# A nanobody against a WYL domain-containing protein

The target was a WYL domain-containing protein, or possibly a single domain of one. Its binding site lay mainly along β-strands and mixed charged side chains with hydrophobic and aromatic ones.

Target sequence: MKVYMQPIESIVWFTKEGIPHPIRFRIQAEDQTYRVIKVSRIITRQEEKVAGNRMLIFRCQSEINGLLRVFELKYEINTCKWYLYKI

Starting nanobody: QVQLVESGGGSVQAGGSLRLSCAASGTTRPIEAWGWFRQAPGKEREGVAALDVVWDSTYYADSVKGRFTVSLDNAKNTVYLQMNSLKPEDTALYYCAATLDIEYFGLKASYFDYWGQGTQVTVSA

Computed backbone of the complex, before any changes:
């Protein structure tokens, strides 16, 4: 089973303390079209460090295509880049 | 409720230009996406252009790329369609569409919740 990390564009609320709260993101559907996914709930937030690279991992829940789905968003602190983690 | 009113339609010779406007009123939240659609007599309605206000993106039907430009005056809650190099096949009733809550972006009518009554564009040879 392949692990897949897709770079995404996201809208994120940062608290005044600098803590990110992902609000919604978009994923490409077809040539220049896309779908917007709203983050309905953040279940957990964890930090990990891989080879000196600090990442925040958000386990999230959203209704997608009429189904309640759980997925992970990853935030690379040093680059401010966001990724969708699909299984 | 949200109302969309198109204006700027009319008659023009092939090669000419027109600028359509669509003003929104009755909004309780910002419009997140706009669309322009058209329907010629006896044909199915087709998407022409779309604008995503949230991610600042545009999308055009292949038949109008390079000739049509969608733009927004967000302060006036008004979207525009600049139509250049018009052809007789651009003749149609043009509709403005909008949604307050973008979920999909593209040229499908189902992506938009609110619709205007349309403005006629006629391009003579």
């Amino acid at each position: 089973m392949k692990v897949y990390m897709q770079p995404i564009e996201s809208i994120v609320w940062f608290t005044k303390e600098g803590i990110p709260h992902p609000i919604r993101f978009r994923i490409q559907a077809e040539d220049q079209t896309y779908r917007v996914i709203k983050v309905s709930r953040i279940i957990t937030r964890q930090e990990e460090k891989v080879a000196g690279n600090r990442m925040l991992i958000f386990r999230c829940q959203s209704e997608i295509n009429g189904l309640l789905r759980v997925f992970e968003l990853k935030y690379e602190i040093n680059t401010c880049k966001w990724y969708l983690y699909k299984i | 409720q949200v109302q969309l009113v198109e204006s700027g339609g009319g008659s023009v010779q092939a090669g000419g230009s027109l600028r359509l406007s669509c003003a929104a009123s009755g909004t309780t939240r910002p419009i997140e996406a706009w669309g322009w659609f058209r329907q010629a007599p006896g044909k199915e309605r087709e998407g022409v252009a779309a604008l995503d206000v949230v991610w600042d993106s545009t999308y055009y039907a292949d038949s109008v790329k390079g000739r049509f430009t969608v733009s927004l005056d967000n302060a006036k809650n008004t979207v525009y369609l600049q139509m250049n190099s018009l052809k007789p096949e651009d003749t149609a009733l043009y509709y403005c569409a909008a949604t307050l809550d973008i979920e999909y972006f593209g040229l499908k009518a189902s992506y938009f919740d609110y619709w205007g009554q349309g403005t006629q564009v006629t391009v003579s040879a």

Every structure and effect described here was computed, and none came from a binding measurement. Residues are numbered sequentially along each chain, not by an antibody scheme. In each round, mutations were made in the binder and judged against the template, the best design up to that point.

## 1. Y111F

Binder Y111, in CDR3, had no steady contact with the target. With Y111F applied, predicted binding stayed flat, and the mutation was set aside. F111 packed against target T33 while binder Y59 lost its contact there, so one contact may simply have replaced another.

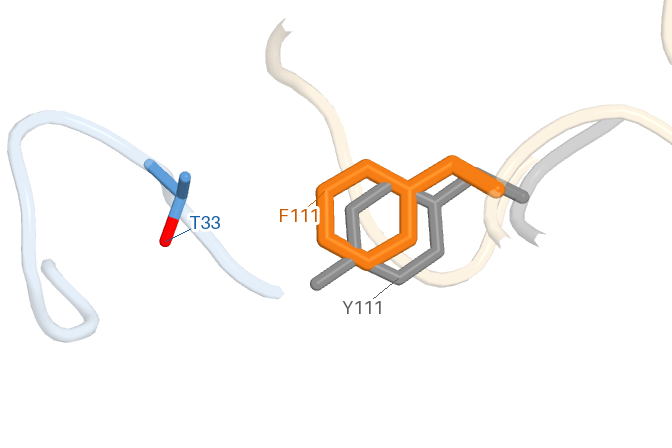
Y111F beside target T33, with the old side chain gray, the new one orange and target residues blue. Here and below, any dashes link polar atoms that lie close in one sampled model; the text follows the consensus of the predictions, so the two can differ.

## 2. W55E

Binder W55, in CDR2, rested on target I11, R24, F25, R26 and V36. Set against the template, the W55E variant was inferior in predicted binding. The glutamate formed salt bridges with both arginines, but gave up F25 and V36 and sat near the like charge of target E9. Neighboring binder contacts also rearranged. The new ion pairs probably could not repay that repulsion and the loss of a broad ring.

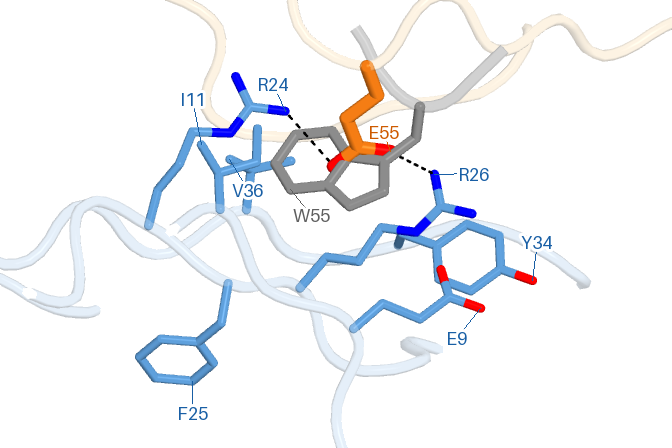
W55E among target E9, I11, R24, F25, R26 and V36.

## 3. W55F/Y111F

This round paired a smaller ring on the patch around target I11 with another change at the unengaged binder Y111. The reading on W55F/Y111F was a probable gain in predicted affinity, and it became the template.

F55 kept the tryptophan's partners and added target E9 and S10, while F111 again met T33. Binder D52 left target Y34 for a salt bridge with R26. Since Y111F alone had been neutral, a better fit of F55 was the likelier cause, though W55F was not tested singly.

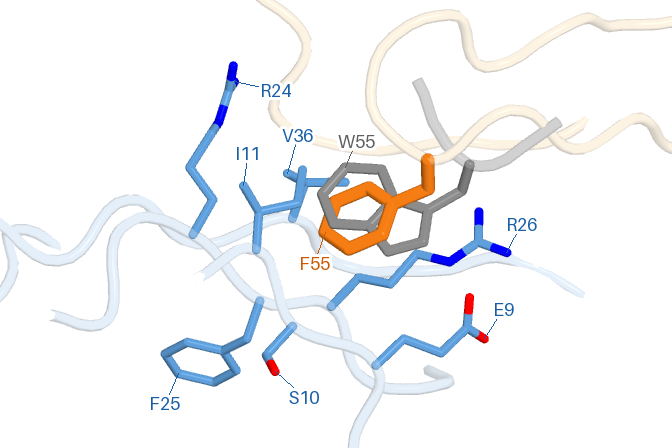
W55F with target E9, S10, I11, R24, F25, R26 and V36.

## 4. Y59F

Binder Y59, in CDR2, lay against target Q32. The Y59F variant was predicted to bind about as well as the template and was not kept. F59 made the same contact, suggesting that the hydroxyl contributed little.

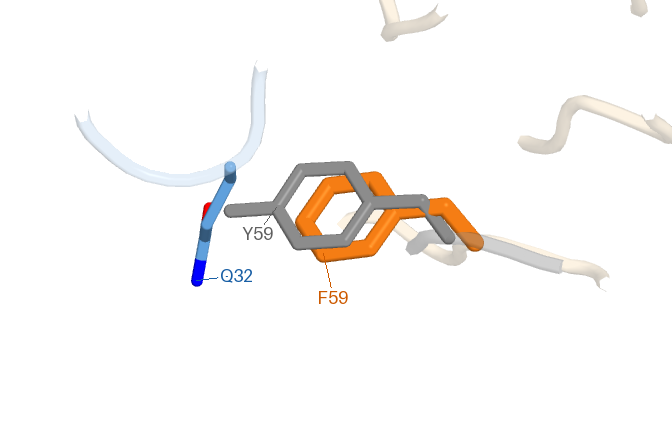
Y59F next to target Q32.

## 5. I102S

Binder I102, in CDR3, packed against target V36. When I102S was applied, predicted binding went down. Serine scarcely reached the valine, so the likely cost was a lost hydrophobic contact.

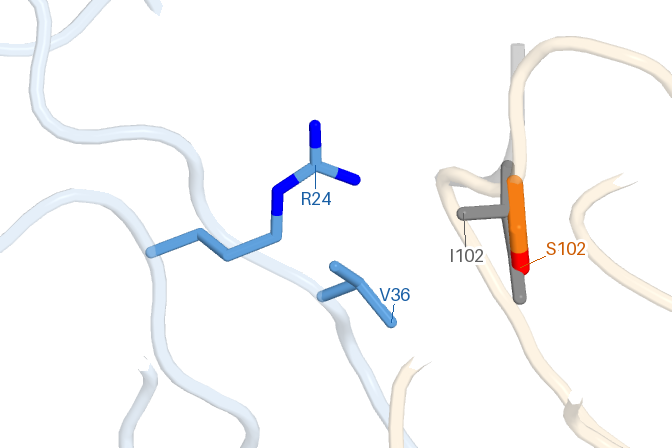
I102S near target R24 and V36.

## 6. Y59W/F105Y

Binder Y59 touched target Q32, while F105, in CDR3, packed on target Y34 and shared a backbone hydrogen bond with it. Compared with the template, Y59W/F105Y proved far inferior in modelled binding. W59 spread across Q32, T33 and Y34, and Y105 retained both of its interactions. The contacts did not explain the drop, and neither mutation could be blamed individually.

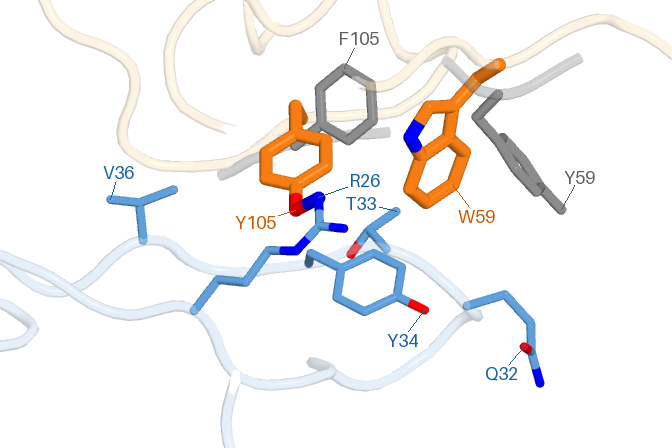
Y59W/F105Y with target R26, Q32, T33, Y34 and V36.

## 7. S57Q

Binder S57, in CDR2, formed a hydrogen bond with target R26. The assessment of S57Q was a probable loss in predicted affinity. Glutamine kept the bond, leaving no obvious cause among the contacts. A longer, more flexible side chain may have paid more to hold the same interaction.

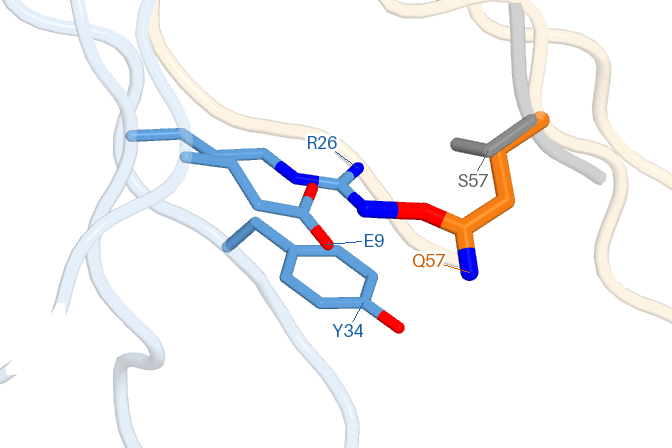
S57Q near target E9, R26 and Y34.

## 8. F55R

Binder F55 covered target E9, S10, I11, R24, F25, R26 and V36. The upshot of F55R was much weaker predicted binding. The variant could not be placed on the target with confidence. Plausibly, replacing the ring with a positive charge beside R24 and R26 outweighed any attraction to E9.

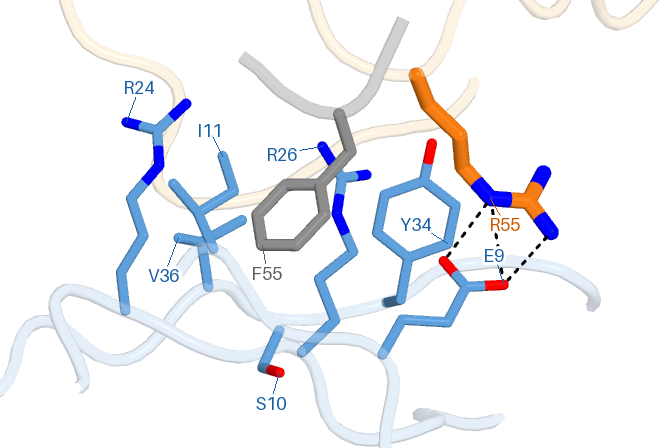
F55R amid target E9, S10, I11, R24, R26 and V36.

## 9. V54S

Binder V54, in CDR2, leaned on target R24. With V54S applied, predicted binding went up, and the mutation joined the template. Serine preserved the packing and added a hydrogen bond to R24, and binder E32 gained a salt bridge with target K38. A small hydroxyl-bearing residue apparently suited the arginine better than a purely nonpolar one.

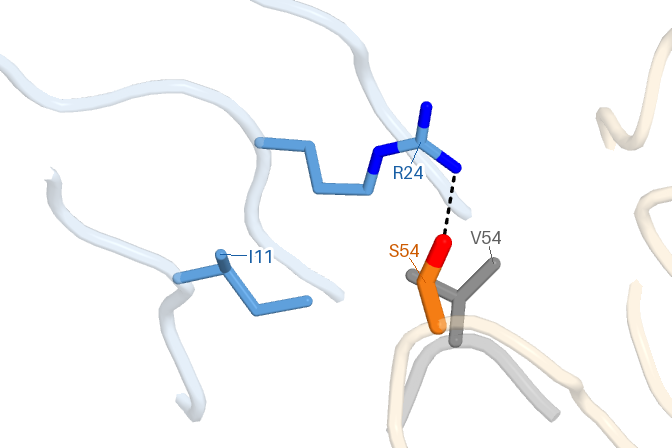
V54S beside target I11 and R24.

## 10. E32K

Binder E32, in CDR1, now formed salt bridges with both target R24 and K38. Against the template, the E32K variant was far inferior in computed binding. The lysine found no lasting partner. Reversing the charge presumably turned two attractions into repulsion.

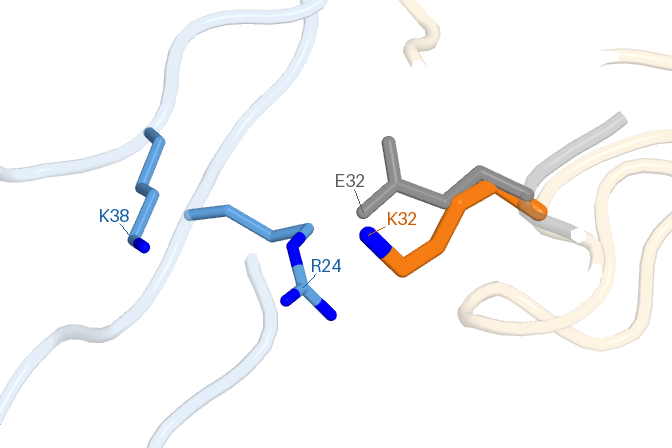
E32K with target R24 and K38.

## 11. F105Y/G106P

Binder F105 held target Y34 through its ring and backbone, and the adjacent G106 only grazed target Q32. The reading on F105Y/G106P was a probable large loss in predicted affinity. No reliable binding arrangement emerged. Proline might have distorted CDR3 beside its backbone pairing, but F105Y had also featured in the loss of round 6, and the two effects could not be separated.

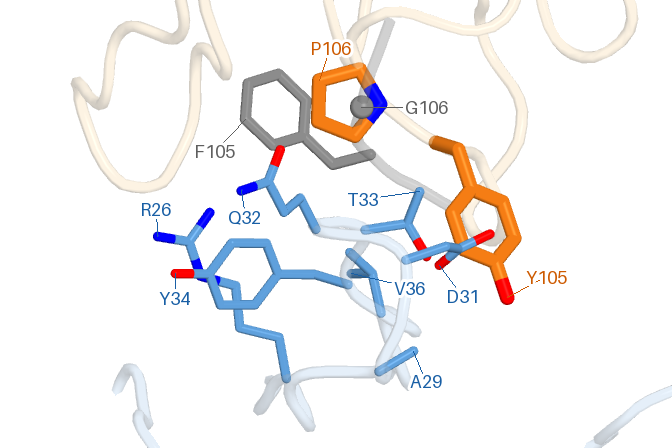
F105Y/G106P laid onto the earlier design's pose, near target Q32, T33, Y34 and V36.

## 12. E32L/F55I

Binder E32 paired with target R24 and K38, and F55 lay over E9 to I11 and R24 to R26. The E32L/F55I variant was expected to bind far worse. Its position on the target was uncertain. Losing the acid and the flat ring together could have loosened two anchors around R24, though their shares were unknown.

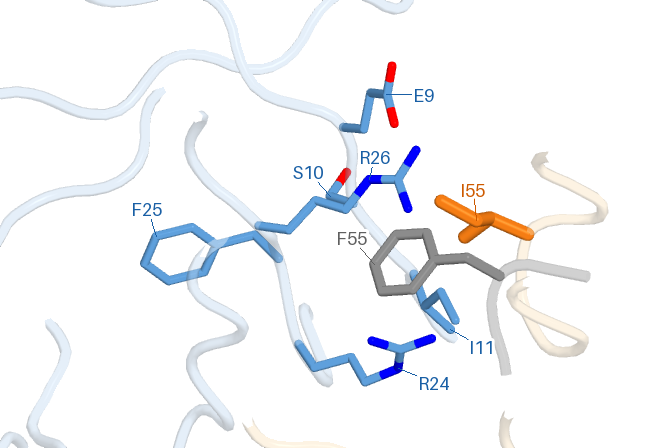
F55I among target E9, S10, I11, R24, F25 and R26.

## 13. S57Y

Binder S57 still supplied its hydrogen bond to target R26. When S57Y was applied, predicted binding fell. The ring packed on R26 and Y34, but the hydrogen bond disappeared, as did the salt bridge from binder D52 to R26. Together with S57Q, this suggested that the position favored a small polar residue.

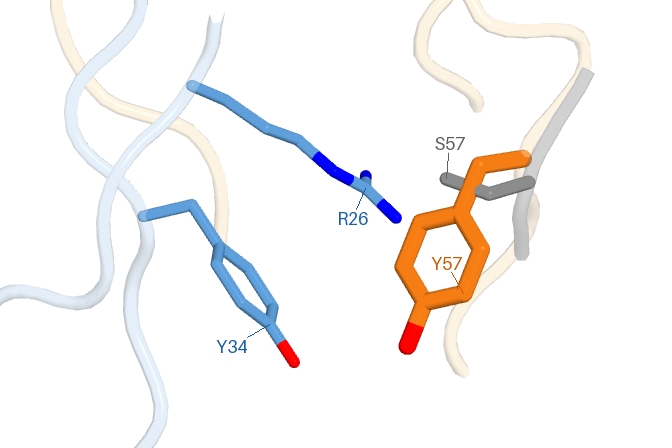
S57Y beside target R26 and Y34.

## 14. Y59I

In the current template, binder Y59 both packed against and hydrogen-bonded to target Q32. Set against it, the Y59I variant was superior in predicted binding and became the new template. I59 kept the packing, and binder Y60, in the framework, gained a backbone hydrogen bond to Q32. Because Y59F had changed little, the benefit probably came from replacing the ring with a compact side chain that let the backbone approach.

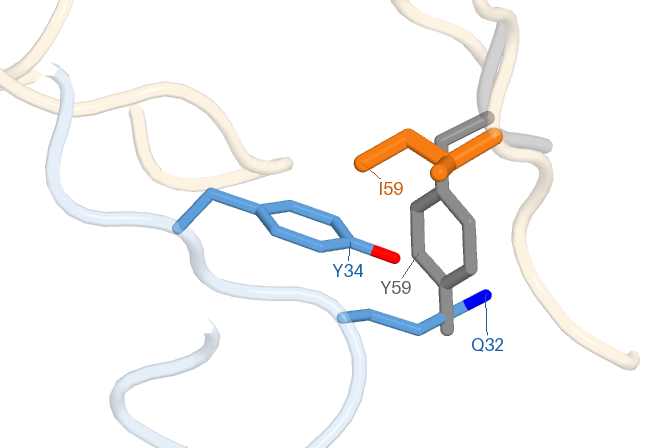
Y59I near target Q32 and Y34.

## 15. D52Y

Binder D52, in CDR2, formed a salt bridge with target R26. The assessment of D52Y was a probable steep loss in predicted affinity. The model offered no trustworthy complex. Tyrosine removed the arginine's countercharge and may also have crowded the site.

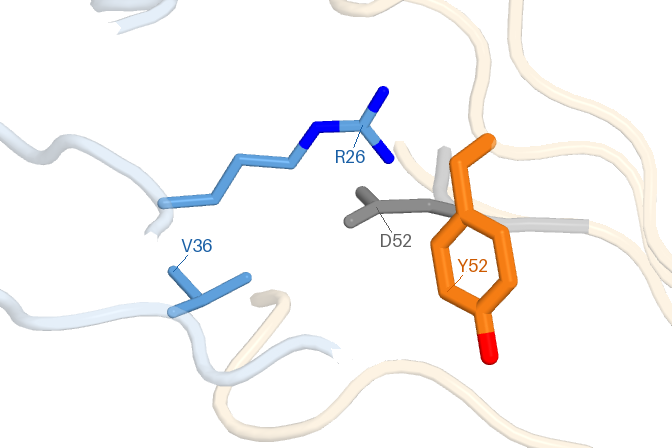
D52Y with target R26 and V36.

## 16. S57Q/Y104N

Binder S57 bonded to target R26, and Y104, in CDR3, lay along target R35. The upshot of S57Q/Y104N was weaker predicted binding. Q57 kept the hydrogen bond and added packing on R26, whereas N104 only brushed Y34 and R35. Losing the ring on R35 may have hurt, but S57Q had already been unfavorable alone.

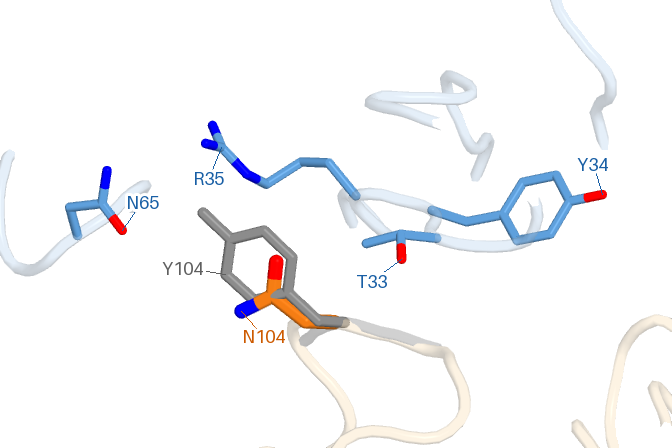
Y104N near target T33, Y34, R35 and N65.

## 17. F55D/I59Q

Binder F55 covered the patch around target I11, and I59 packed on target Q32. With F55D/I59Q applied, predicted binding dropped sharply. D55 formed salt bridges with R24 and R26 but lost the ring's packing, and Q59 bonded to the backbone of Q32. New ion pairs appeared elsewhere, while binder E32 lost target R24 and Y60 lost its hydrogen bond. As with W55E, charge seemed a poor substitute for a ring, although I59Q may have contributed.

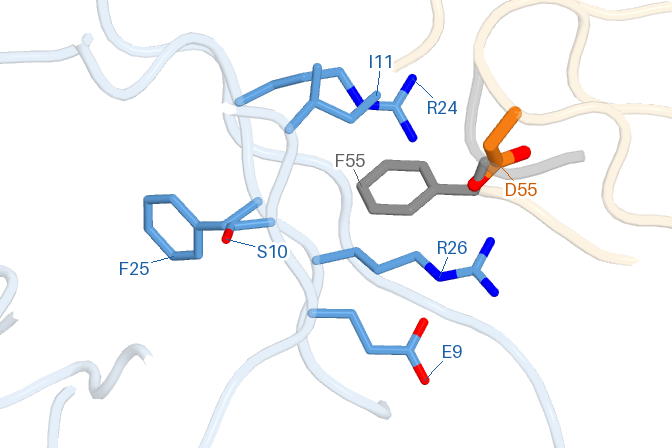
F55D among target E9, S10, I11, R24, F25 and R26.

## What the target wants from a binder

The best design was the template from round 14, carrying V54S/W55F/Y59I/Y111F. Its interface was modelled with confidence, and it was predicted to bind far better than the starting nanobody.

Final sequence: QVQLVESGGGSVQAGGSLRLSCAASGTTRPIEAWGWFRQAPGKEREGVAALDVSFDSTIYADSVKGRFTVSLDNAKNTVYLQMNSLKPEDTALYYCAATLDIEYFGLKASFFDYWGQGTQVTVSA

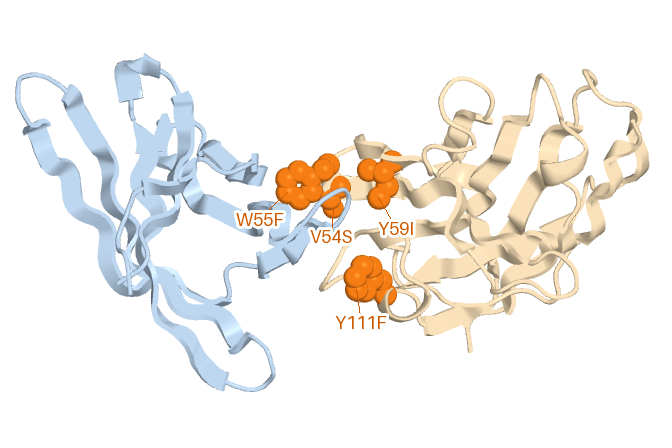
The final complex, with the target pale blue, the binder pale orange and the side chains that differ from the start as orange spheres.

The predictions favored an aromatic ring at binder position 55, with phenylalanine spanning target I11 and the R24 to R26 stretch. Around it they favored acids at binder 32 and 52 and serines at 54 and 57, which together engaged target R24, R26 and K38. At binder 59, a compact hydrophobic residue suited target Q32.

In CDR3, the favored design paired the backbones of E103 and F105 with target V36 and Y34, and kept the hydrophobic I102 against V36. Binder Y104 lay on target R35, F111 on T33 and K108 paired with E30, although none of these three was shown to be essential.

The predictions argued against either charge at binder 55, a positive charge at 32, larger side chains at 52 or 57, and a small polar one at 102. Tyrosine at 105 also called for caution, though it was tried only alongside other mutations. Additional salt bridges or packing contacts did not by themselves improve predicted binding.